The target was a glyoxalase family protein from Pediococcus, and the site was a patch of helices with adjoining loop and strand residues.

Target sequence: MNIREIDHITLTVADVARSERFYHEVFDMPILTDAPYPGVRAGKQRIYFTTKETQPAIAPAQPTSGSIALSLVAKNPMNEIVNHLKSYFVEIVDEPKQRQGTHGKVQSLLIKDPDGNVVEVANY

Starting design, a helical minibinder of 85 residues: SAKKFIEQILQMFRNAKEKGYTPEDAGKRIRVYVDNNFAGNYKKMPPDVVKAVDLYFDAADTSPGEFQKKVDEDIKIVEELLARH

Co-folded model of the target and the binder:
Amino acid sequence: MNIREIDHITLTVADVARSERFYHEVFDMPILTDAPYPGVRAGKQRIYFTTKETQPAIAPAQPTSGSIALSLVAKNPMNEIVNHLKSYFVEIVDEPKQRQGTHGKVQSLLIKDPDGNVVEVANY
Amino acid sequence: SAKKFIEQILQMFRNAKEKGYTPEDAGKRIRVYVDNNFAGNYKKMPPDVVKAVDLYFDAADTSPGEFQKKVDEDIKIVEELLARH
């Protein structure tokens, strides 16, 4: 077995349109149009959104909103990331500092999305 | 609190003026703000909060040529709302 990459992830959210709007506007992620599920494009990966009511027949055991943490790598320098988030009045819940990323040290901050998921925004 | 939200809306207007936002830039921001702070439904908030948010939506719905003038007018109105808190 040789896994190359994560292809997509699916988030359980309270409101699909709200989540699409947040990720599209705040992170410049295009809203999907020709995909099997609603969602956004995150670089080469996809983030799909479902609700408790719209789960597929085979679903996570506990499709719970606000239950995940994820990390996003931005190409922008940290000052641009901070200014962009502040312009949308997205609260920075942990201020920029050096953290350990998957590929080495990063500058990163933490926010919460509309469902309370923890989102790290990192720049190598 | 009502004061916190009115202060944040005032700062959104000041940002729109200082950074020269278009109505489109403003509309994107107020929509995300309402989603994050009121779960998309701000109409149940105290009246002065509702008025401040409505003013911003109304400004975002103006033509590009009128937007900055509307922002200048609305800053004064929201400053008066804030002074009551």

On the target, charged Arg18, Arg21 and Glu25 lay alongside hydrophobic Phe22 and Val26. His84, Ser87, Tyr88, Phe89 and Val90 formed another part of the site, and Lys112, Asp113 and Pro114 completed it. The starting binder met target Phe89 with Gln8, Gln11 and Met12 of helix 1 and Tyr33 of helix 2, and its remaining contacts all came from helix 2. Every structure and binding outcome here was computed rather than measured.

Candidate 1 carried His85Gln at the binder's C-terminus, where the histidine had no lasting contact with the target. For this variant, predicted affinity stayed about level with the starting design. The glutamine made no contact either, which probably explained the indifference, and the start was retained.

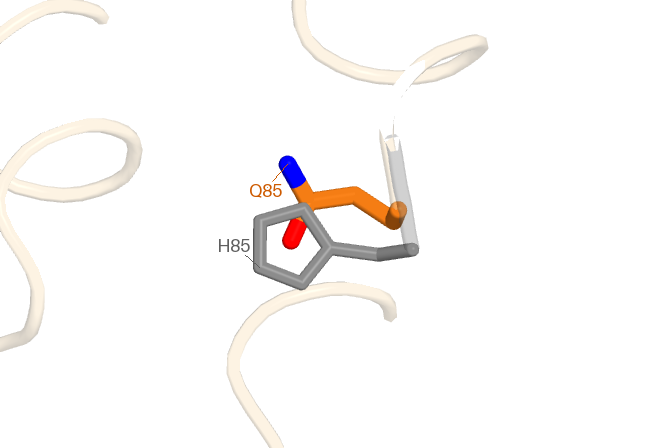
Binder mutation His85Gln, with the old side chain gray and the new one orange; target residues, blue in these close-ups, are too distant to appear here. Throughout, dashed lines are the polar contacts of just the one model drawn; only those that persist from model to model count as bonds in the text.

Candidate 2 carried Arg29Asn in helix 2. The arginine had hydrogen-bonded to target Ser87, including its backbone, and rested against Ser87 and Tyr88. As a result of the mutation, predicted affinity decreased sharply, and the candidate was dropped. The binder could no longer be placed reliably on the target. Asparagine can donate hydrogen bonds, but it probably lacked the reach to replace arginine.

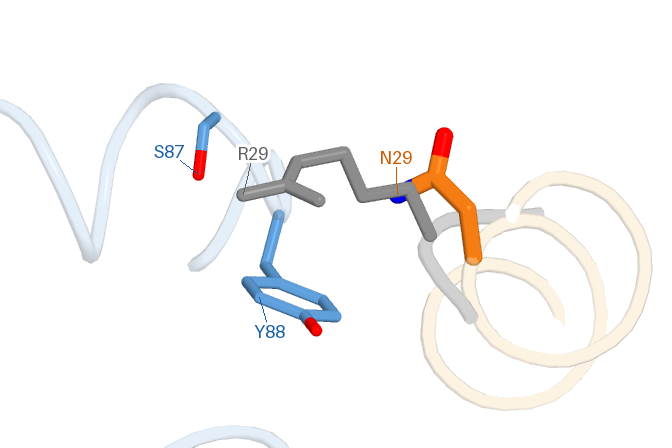
Binder mutation Arg29Asn beside target Ser87 and Tyr88.

Candidate 3 combined Gln11Val, Arg29Ala and Asp35Leu. Gln11 had touched target Phe89, Arg29 had held target Ser87 and Tyr88, and Asp35 had lain against target Arg18 while forming a salt bridge with Arg21. Taken as a set, the mutations appeared to disfavor predicted binding strongly, and none was kept. No dependable bound arrangement emerged. Losing Arg29 may have sufficed, although replacing an acid with leucine beside the target's arginines could also have hurt.

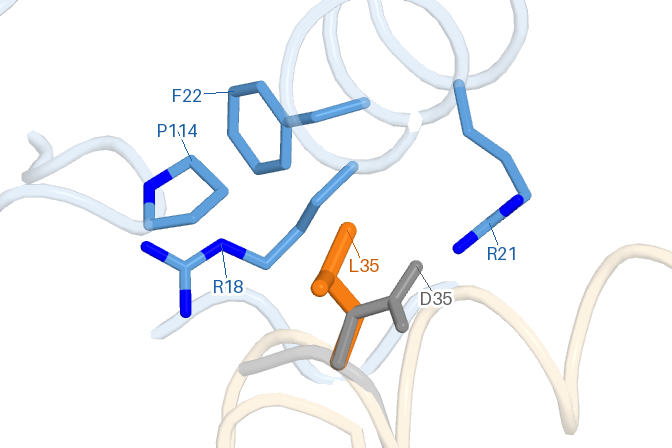
Binder mutation Asp35Leu, overlaid on the earlier design's pose, with target Arg18, Arg21, Phe22 and Pro114.

Candidate 4 combined Tyr21Phe, Lys28Ala and Arg29Lys. The binder's loop residue Tyr21 had grazed target Ser87, Lys28 in helix 2 had touched target Glu25 and Tyr88, and Arg29 had engaged target Ser87 and Tyr88. Basically, the combination pushed predicted binding downward, so the start remained the best design so far. The binder's placement was uncertain. Positive charge alone may not have been enough at position 29, but the accompanying mutations left that open.

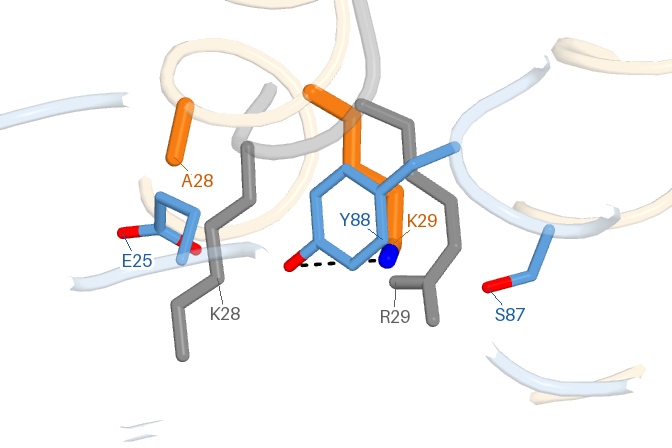
Binder mutations Arg29Lys and Lys28Ala with target Glu25, Ser87 and Tyr88.

Candidate 5 carried Phe5Tyr, at a helix 1 position with no persistent target contact. Here is what it did to this binder: it kept predicted affinity essentially unchanged. The tyrosine also stayed off the target. Binder Val32 picked up a contact with target Val26, without evident benefit, and the mutation was not kept.

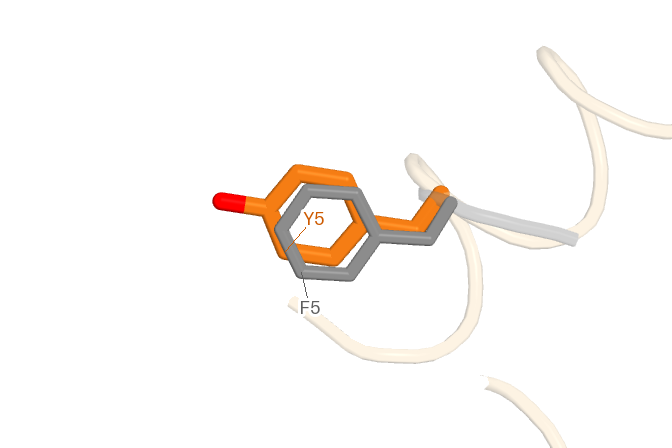
Binder mutation Phe5Tyr, with no target residue near enough to draw.

Candidate 6 combined Glu24Asp in helix 2 with Pro64Leu and Glu80Lys in helix 4. None of the original residues had consistently touched the target. For this variant, expected affinity stayed roughly level with the best design so far. The replacements were likewise outside the interface, presumably why even a charge reversal mattered little. They were set aside.

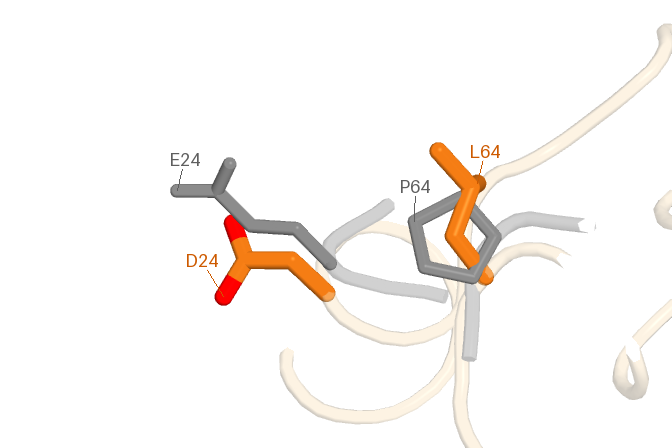
Binder mutations Glu24Asp and Pro64Leu, with no target residue within drawing range.

Candidate 7 carried Lys28Arg, replacing the lysine that had leaned on target Glu25 and Tyr88. As a result, predicted affinity increased, and this became the best design so far. Arg28 stayed against Glu25 and now formed a salt bridge with it. Its contact with Tyr88 was gone, as was the packing of binder Arg29 against target Ser87. The pairing of a guanidinium group with a carboxylate probably outweighed those losses.

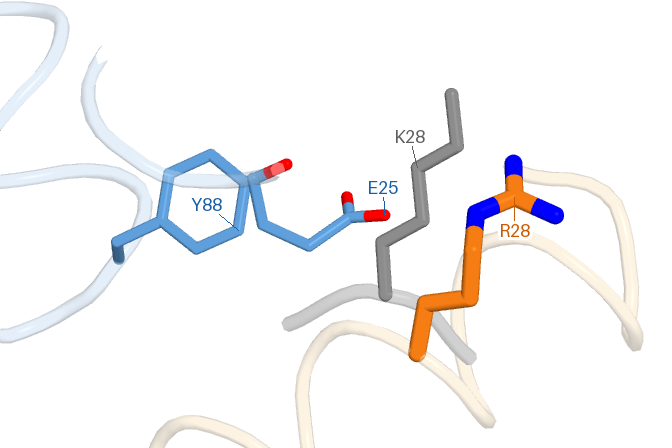
Binder mutation Lys28Arg with target Glu25 and Tyr88.

Candidate 8 combined Arg28Lys, Asn36Asp and Asp61Asn. Arg28 had paired with target Glu25, Asn36 in helix 2 had touched target Phe22, and Asp61 in helix 3 had no regular partner on the target. Taken together, the mutations appeared to disfavor modelled binding heavily and were discarded. No trustworthy pose was found. The set undid the previous gain, and it may also have paid for placing a negative charge near target Phe22 and Asp113.

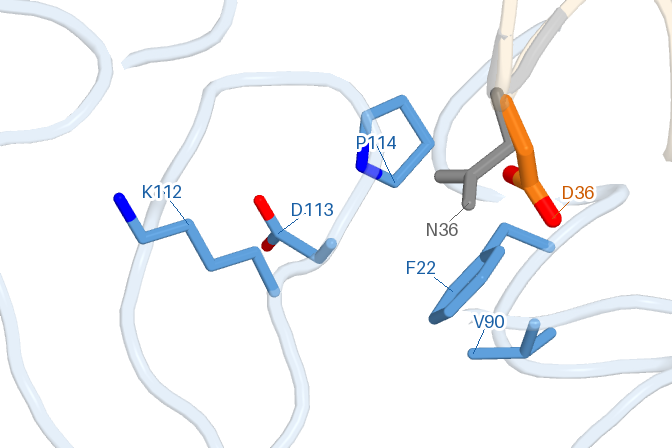
Binder mutation Asn36Asp, overlaid on the earlier design's pose, with target Phe22, Val90, Lys112, Asp113 and Pro114.

Candidate 9 combined Gly20Asn, Asn36Met and His85Gln. Asn36 had rested on target Phe22, while the loop residues Gly20 and His85 had stayed clear. Basically, this set pushed predicted binding upward, and all three mutations entered the best design so far. Met36 reached target Phe22, Asp113 and Pro114. Binder Arg29 again packed against target Ser87, and binder Val32 added target Val26. Since Asn20 and Gln85 made no stable contact, the likeliest cause was flexible, nonpolar methionine fitting against the phenylalanine and proline rings, though it was not tested alone.

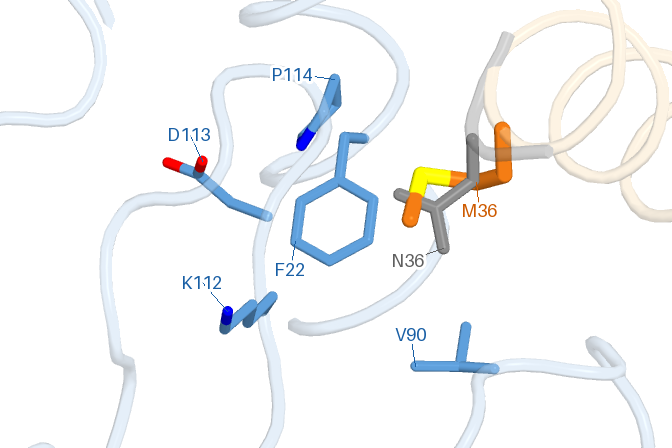
Binder mutation Asn36Met with target Phe22, Val90, Lys112, Asp113 and Pro114.

Candidate 10 brought Phe5Tyr into the updated binder, where Phe5 still lay outside the interface. Here is what it did this time: it left computed affinity about the same. The added hydroxyl apparently found no partner on the target, and Phe5 was retained.

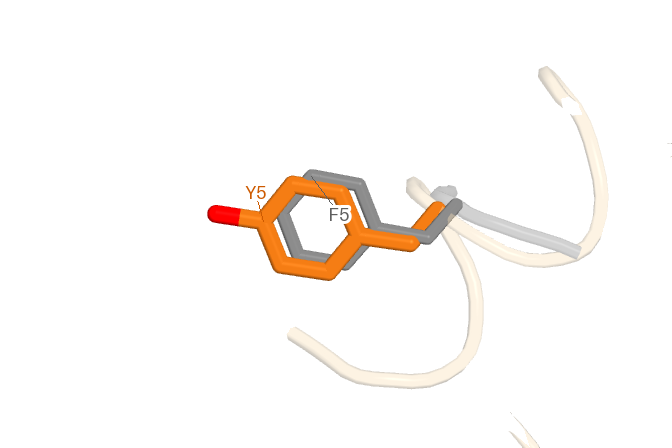
Binder mutation Phe5Tyr, with no target residue close enough to show.

Candidate 11 combined Gln11Trp, Arg28His and Arg29Tyr. On the target, the old residues had engaged Phe89, Glu25, and Ser87 with Tyr88, respectively. For this variant, predicted affinity fell far below that of the best design so far, and it was rejected. The complex was too uncertain for contacts to be read. Rigid rings probably could not reproduce the arginines' polar interactions, but the individual effects were inseparable.

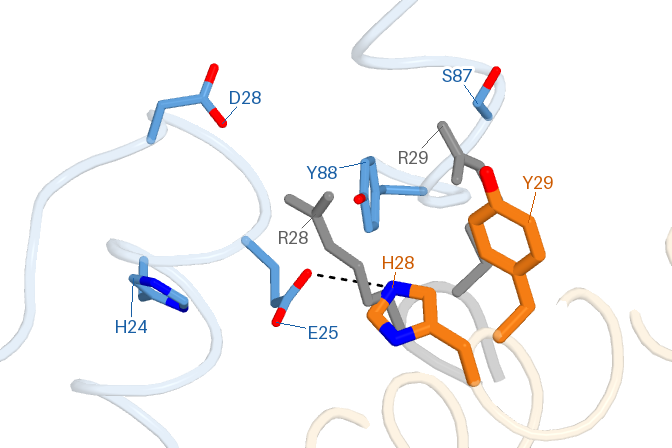
Binder mutations Arg28His and Arg29Tyr with target His24, Glu25, Asp28, Ser87 and Tyr88.

Candidate 12 carried Met12Leu in helix 1, where methionine had lain against target Phe89. As a result of the swap, predicted affinity decreased, so Met12 stayed. Leucine still touched Phe89, and the contacts did not explain the loss. A branched side chain may simply have fitted the ring less well than flexible methionine.

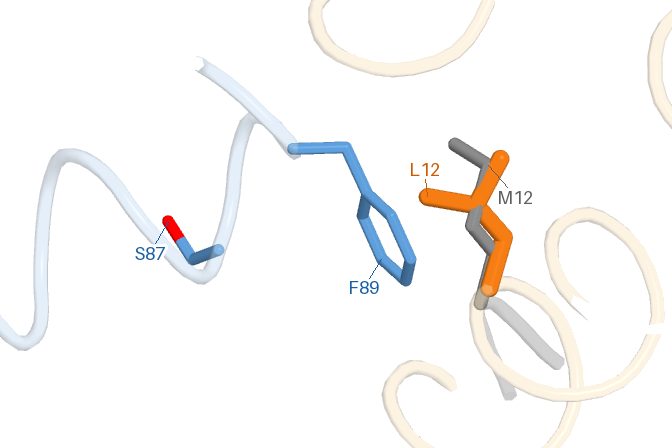
Binder mutation Met12Leu with target Ser87 and Phe89.

Candidate 13 combined Phe13His, Arg28Ser and Ala83Lys. Arg28 had formed the salt bridge to target Glu25, whereas Phe13 in helix 1 and Ala83 in helix 4 had no sustained target contact. Taken as a group, the mutations appeared to favor predicted binding, and all were carried into the best design so far. Ser28 hydrogen-bonded to target Glu25 and Tyr88 and sat against Tyr88, while binder Arg31 took over the salt bridge to Glu25. His13 and Lys83 stayed off the target. The small serine plausibly added hydrogen bonds while leaving Glu25 available to Arg31, although no variant isolated its contribution.

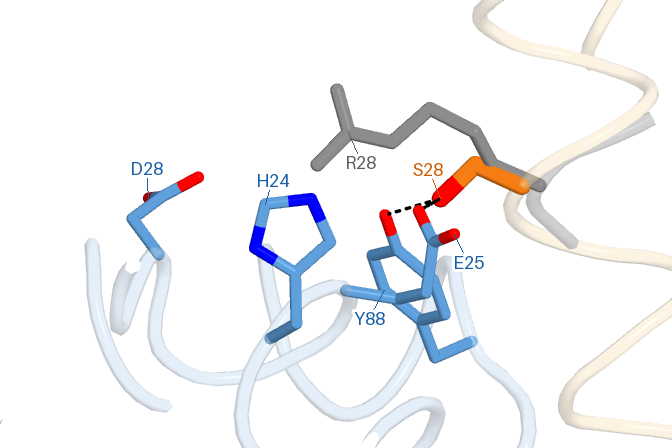
Binder mutation Arg28Ser with target His24, Glu25, Asp28 and Tyr88.

Candidate 14 carried Arg29Trp. The arginine had still been hydrogen-bonded to target Ser87 and nestled against Ser87 and Tyr88. Basically, the mutation pushed expected binding steeply downward, and it was dropped. No convincing pose remained. As asparagine had also fared poorly, the position seemed to need arginine's combination of length, flexibility and hydrogen bonding, which bulk could not replace.

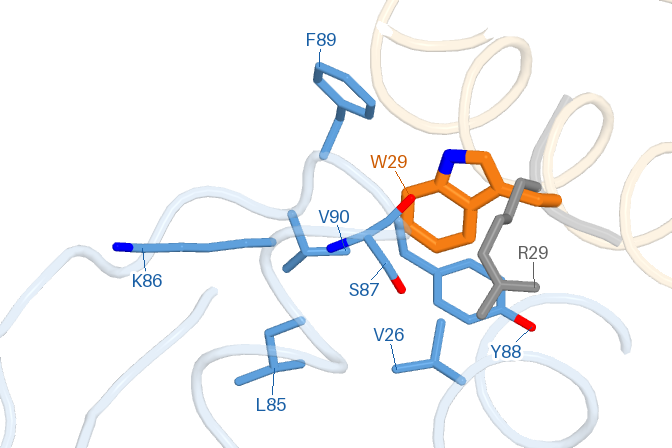
Binder mutation Arg29Trp, overlaid on the earlier design's pose, with target Val26 and Leu85 through Val90.

Candidate 15 combined Asn15Phe, Ser28Ile and Val32Phe. Asn15 in helix 1 had only brushed target Phe89, Ser28 had hydrogen-bonded to target Glu25 and Tyr88, and Val32 in helix 2 had sat among target Glu25, Val26 and Tyr88. Here is what the set did to this binder: it lowered predicted affinity greatly, and it was not kept.

Phe15 touched target Lys86 and Ser87, and Phe32 added target Phe22, but Ile28 met target Tyr88 without serine's hydrogen bonds. Binder Arg31 lost its bridge to target Glu25, binder Asp35 left target Arg18, and binder Met36 exchanged target Asp113 for Arg18 and Arg21. The extra hydrophobic contact apparently could not compensate for the disrupted polar network.

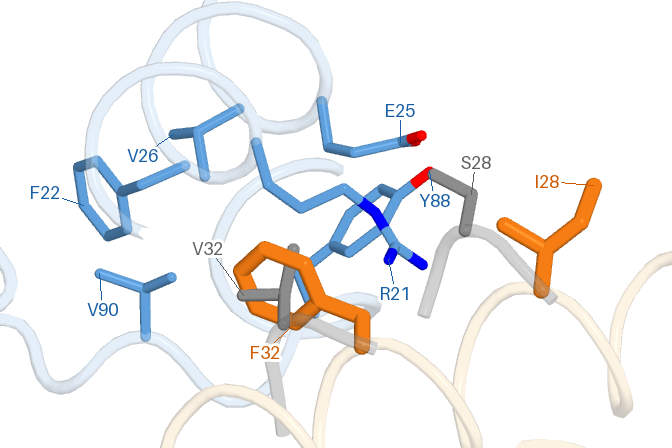
Binder mutations Val32Phe and Ser28Ile with target Arg21, Phe22, Glu25, Val26, Tyr88 and Val90.

Candidate 16 combined Gln11Ile, Ser28Tyr and Arg29Leu. Gln11 had touched target Phe89, while Ser28 and Arg29 between them had hydrogen-bonded to target Glu25, Tyr88 and Ser87. For this variant, modelled affinity fell sharply relative to the best design so far, which stood. The binder had no reliable placement. Loss of those hydrogen bonds and crowding by the new tyrosine were both plausible causes.

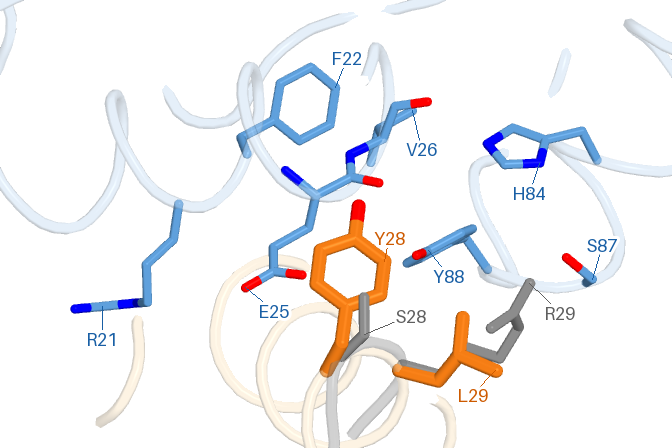
Binder mutations Ser28Tyr and Arg29Leu, overlaid on the earlier design's pose, with target Arg21, Phe22, Glu25, Val26, His84, Ser87 and Tyr88.

Candidate 17 combined Arg31Asn, Lys51Glu and Gln85His. Arg31 in helix 2 had lain against target Arg21 and paired with target Glu25, while Lys51 in helix 3 and terminal Gln85 had been outside the interface. With these mutations, predicted affinity roughly held, and they were not adopted. Asn31 only skimmed Arg21, and Glu51 and His85 made no lasting contact. The salt bridge may have been dispensable, or its loss offset by removing a positive charge beside target Arg21.

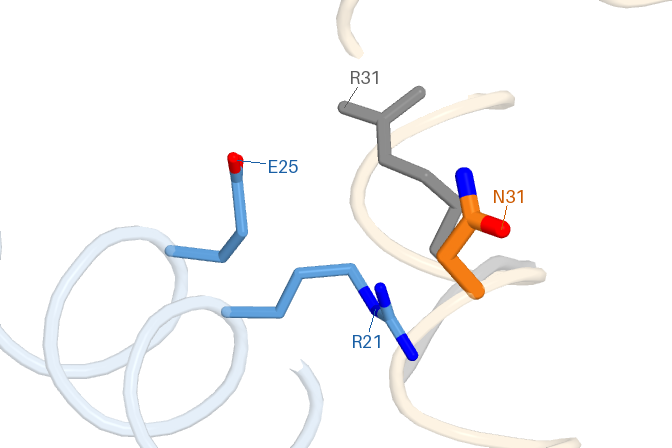
Binder mutation Arg31Asn with target Arg21 and Glu25.

The best design overall was candidate 13, predicted to bind far better than the start and modelled with a confident interface. It differed from the start by Phe13His, Gly20Asn, Lys28Ser, Asn36Met, Ala83Lys and His85Gln.

Final sequence: SAKKFIEQILQMHRNAKEKNYTPEDAGSRIRVYVDMNFAGNYKKMPPDVVKAVDLYFDAADTSPGEFQKKVDEDIKIVEELLKRQ

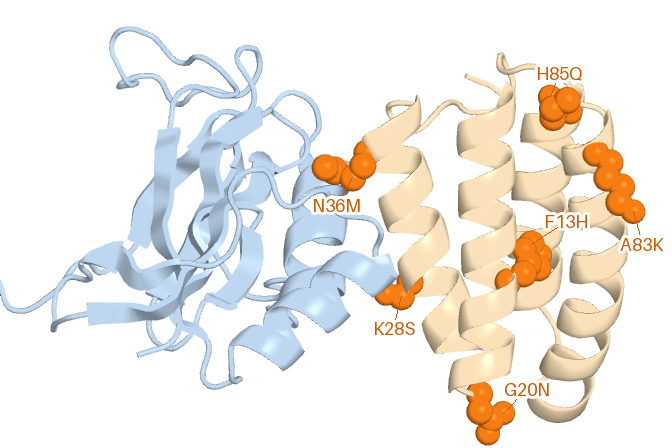
The whole final complex, with the target pale blue, the binder pale orange and side chains that differ from the start as orange spheres.

For this target, the predictions favored an interface carried by binder helix 2, with arginine at position 29 against target Ser87 and Tyr88. At binder position 28 they favored a polar partner for target Glu25: arginine improved on lysine, and the best design had serine, which also bonded to target Tyr88. Flexible, nonpolar methionine at position 36 appeared to suit target Phe22 and Pro114, though it and the serine each arrived with other mutations. On helix 1, methionine was preferred to leucine at position 12, facing target Phe89. The best design also kept Gln8, Gln11 and Tyr33 around that ring, compact Val32 against target Val26, and acidic Asp35 opposite target Arg21, none of which was varied alone.

Binder Arg31 seemed replaceable, and candidates altered only outside the interface made little difference. The predictions argued most clearly against replacing binder Arg29, since every candidate that did so fared worse. On the weaker evidence of combined mutations, they also discouraged an acid at binder position 36 and bulky or hydrophobic replacements at positions 28 and 32 that sacrificed hydrogen bonds to target Glu25 and Tyr88.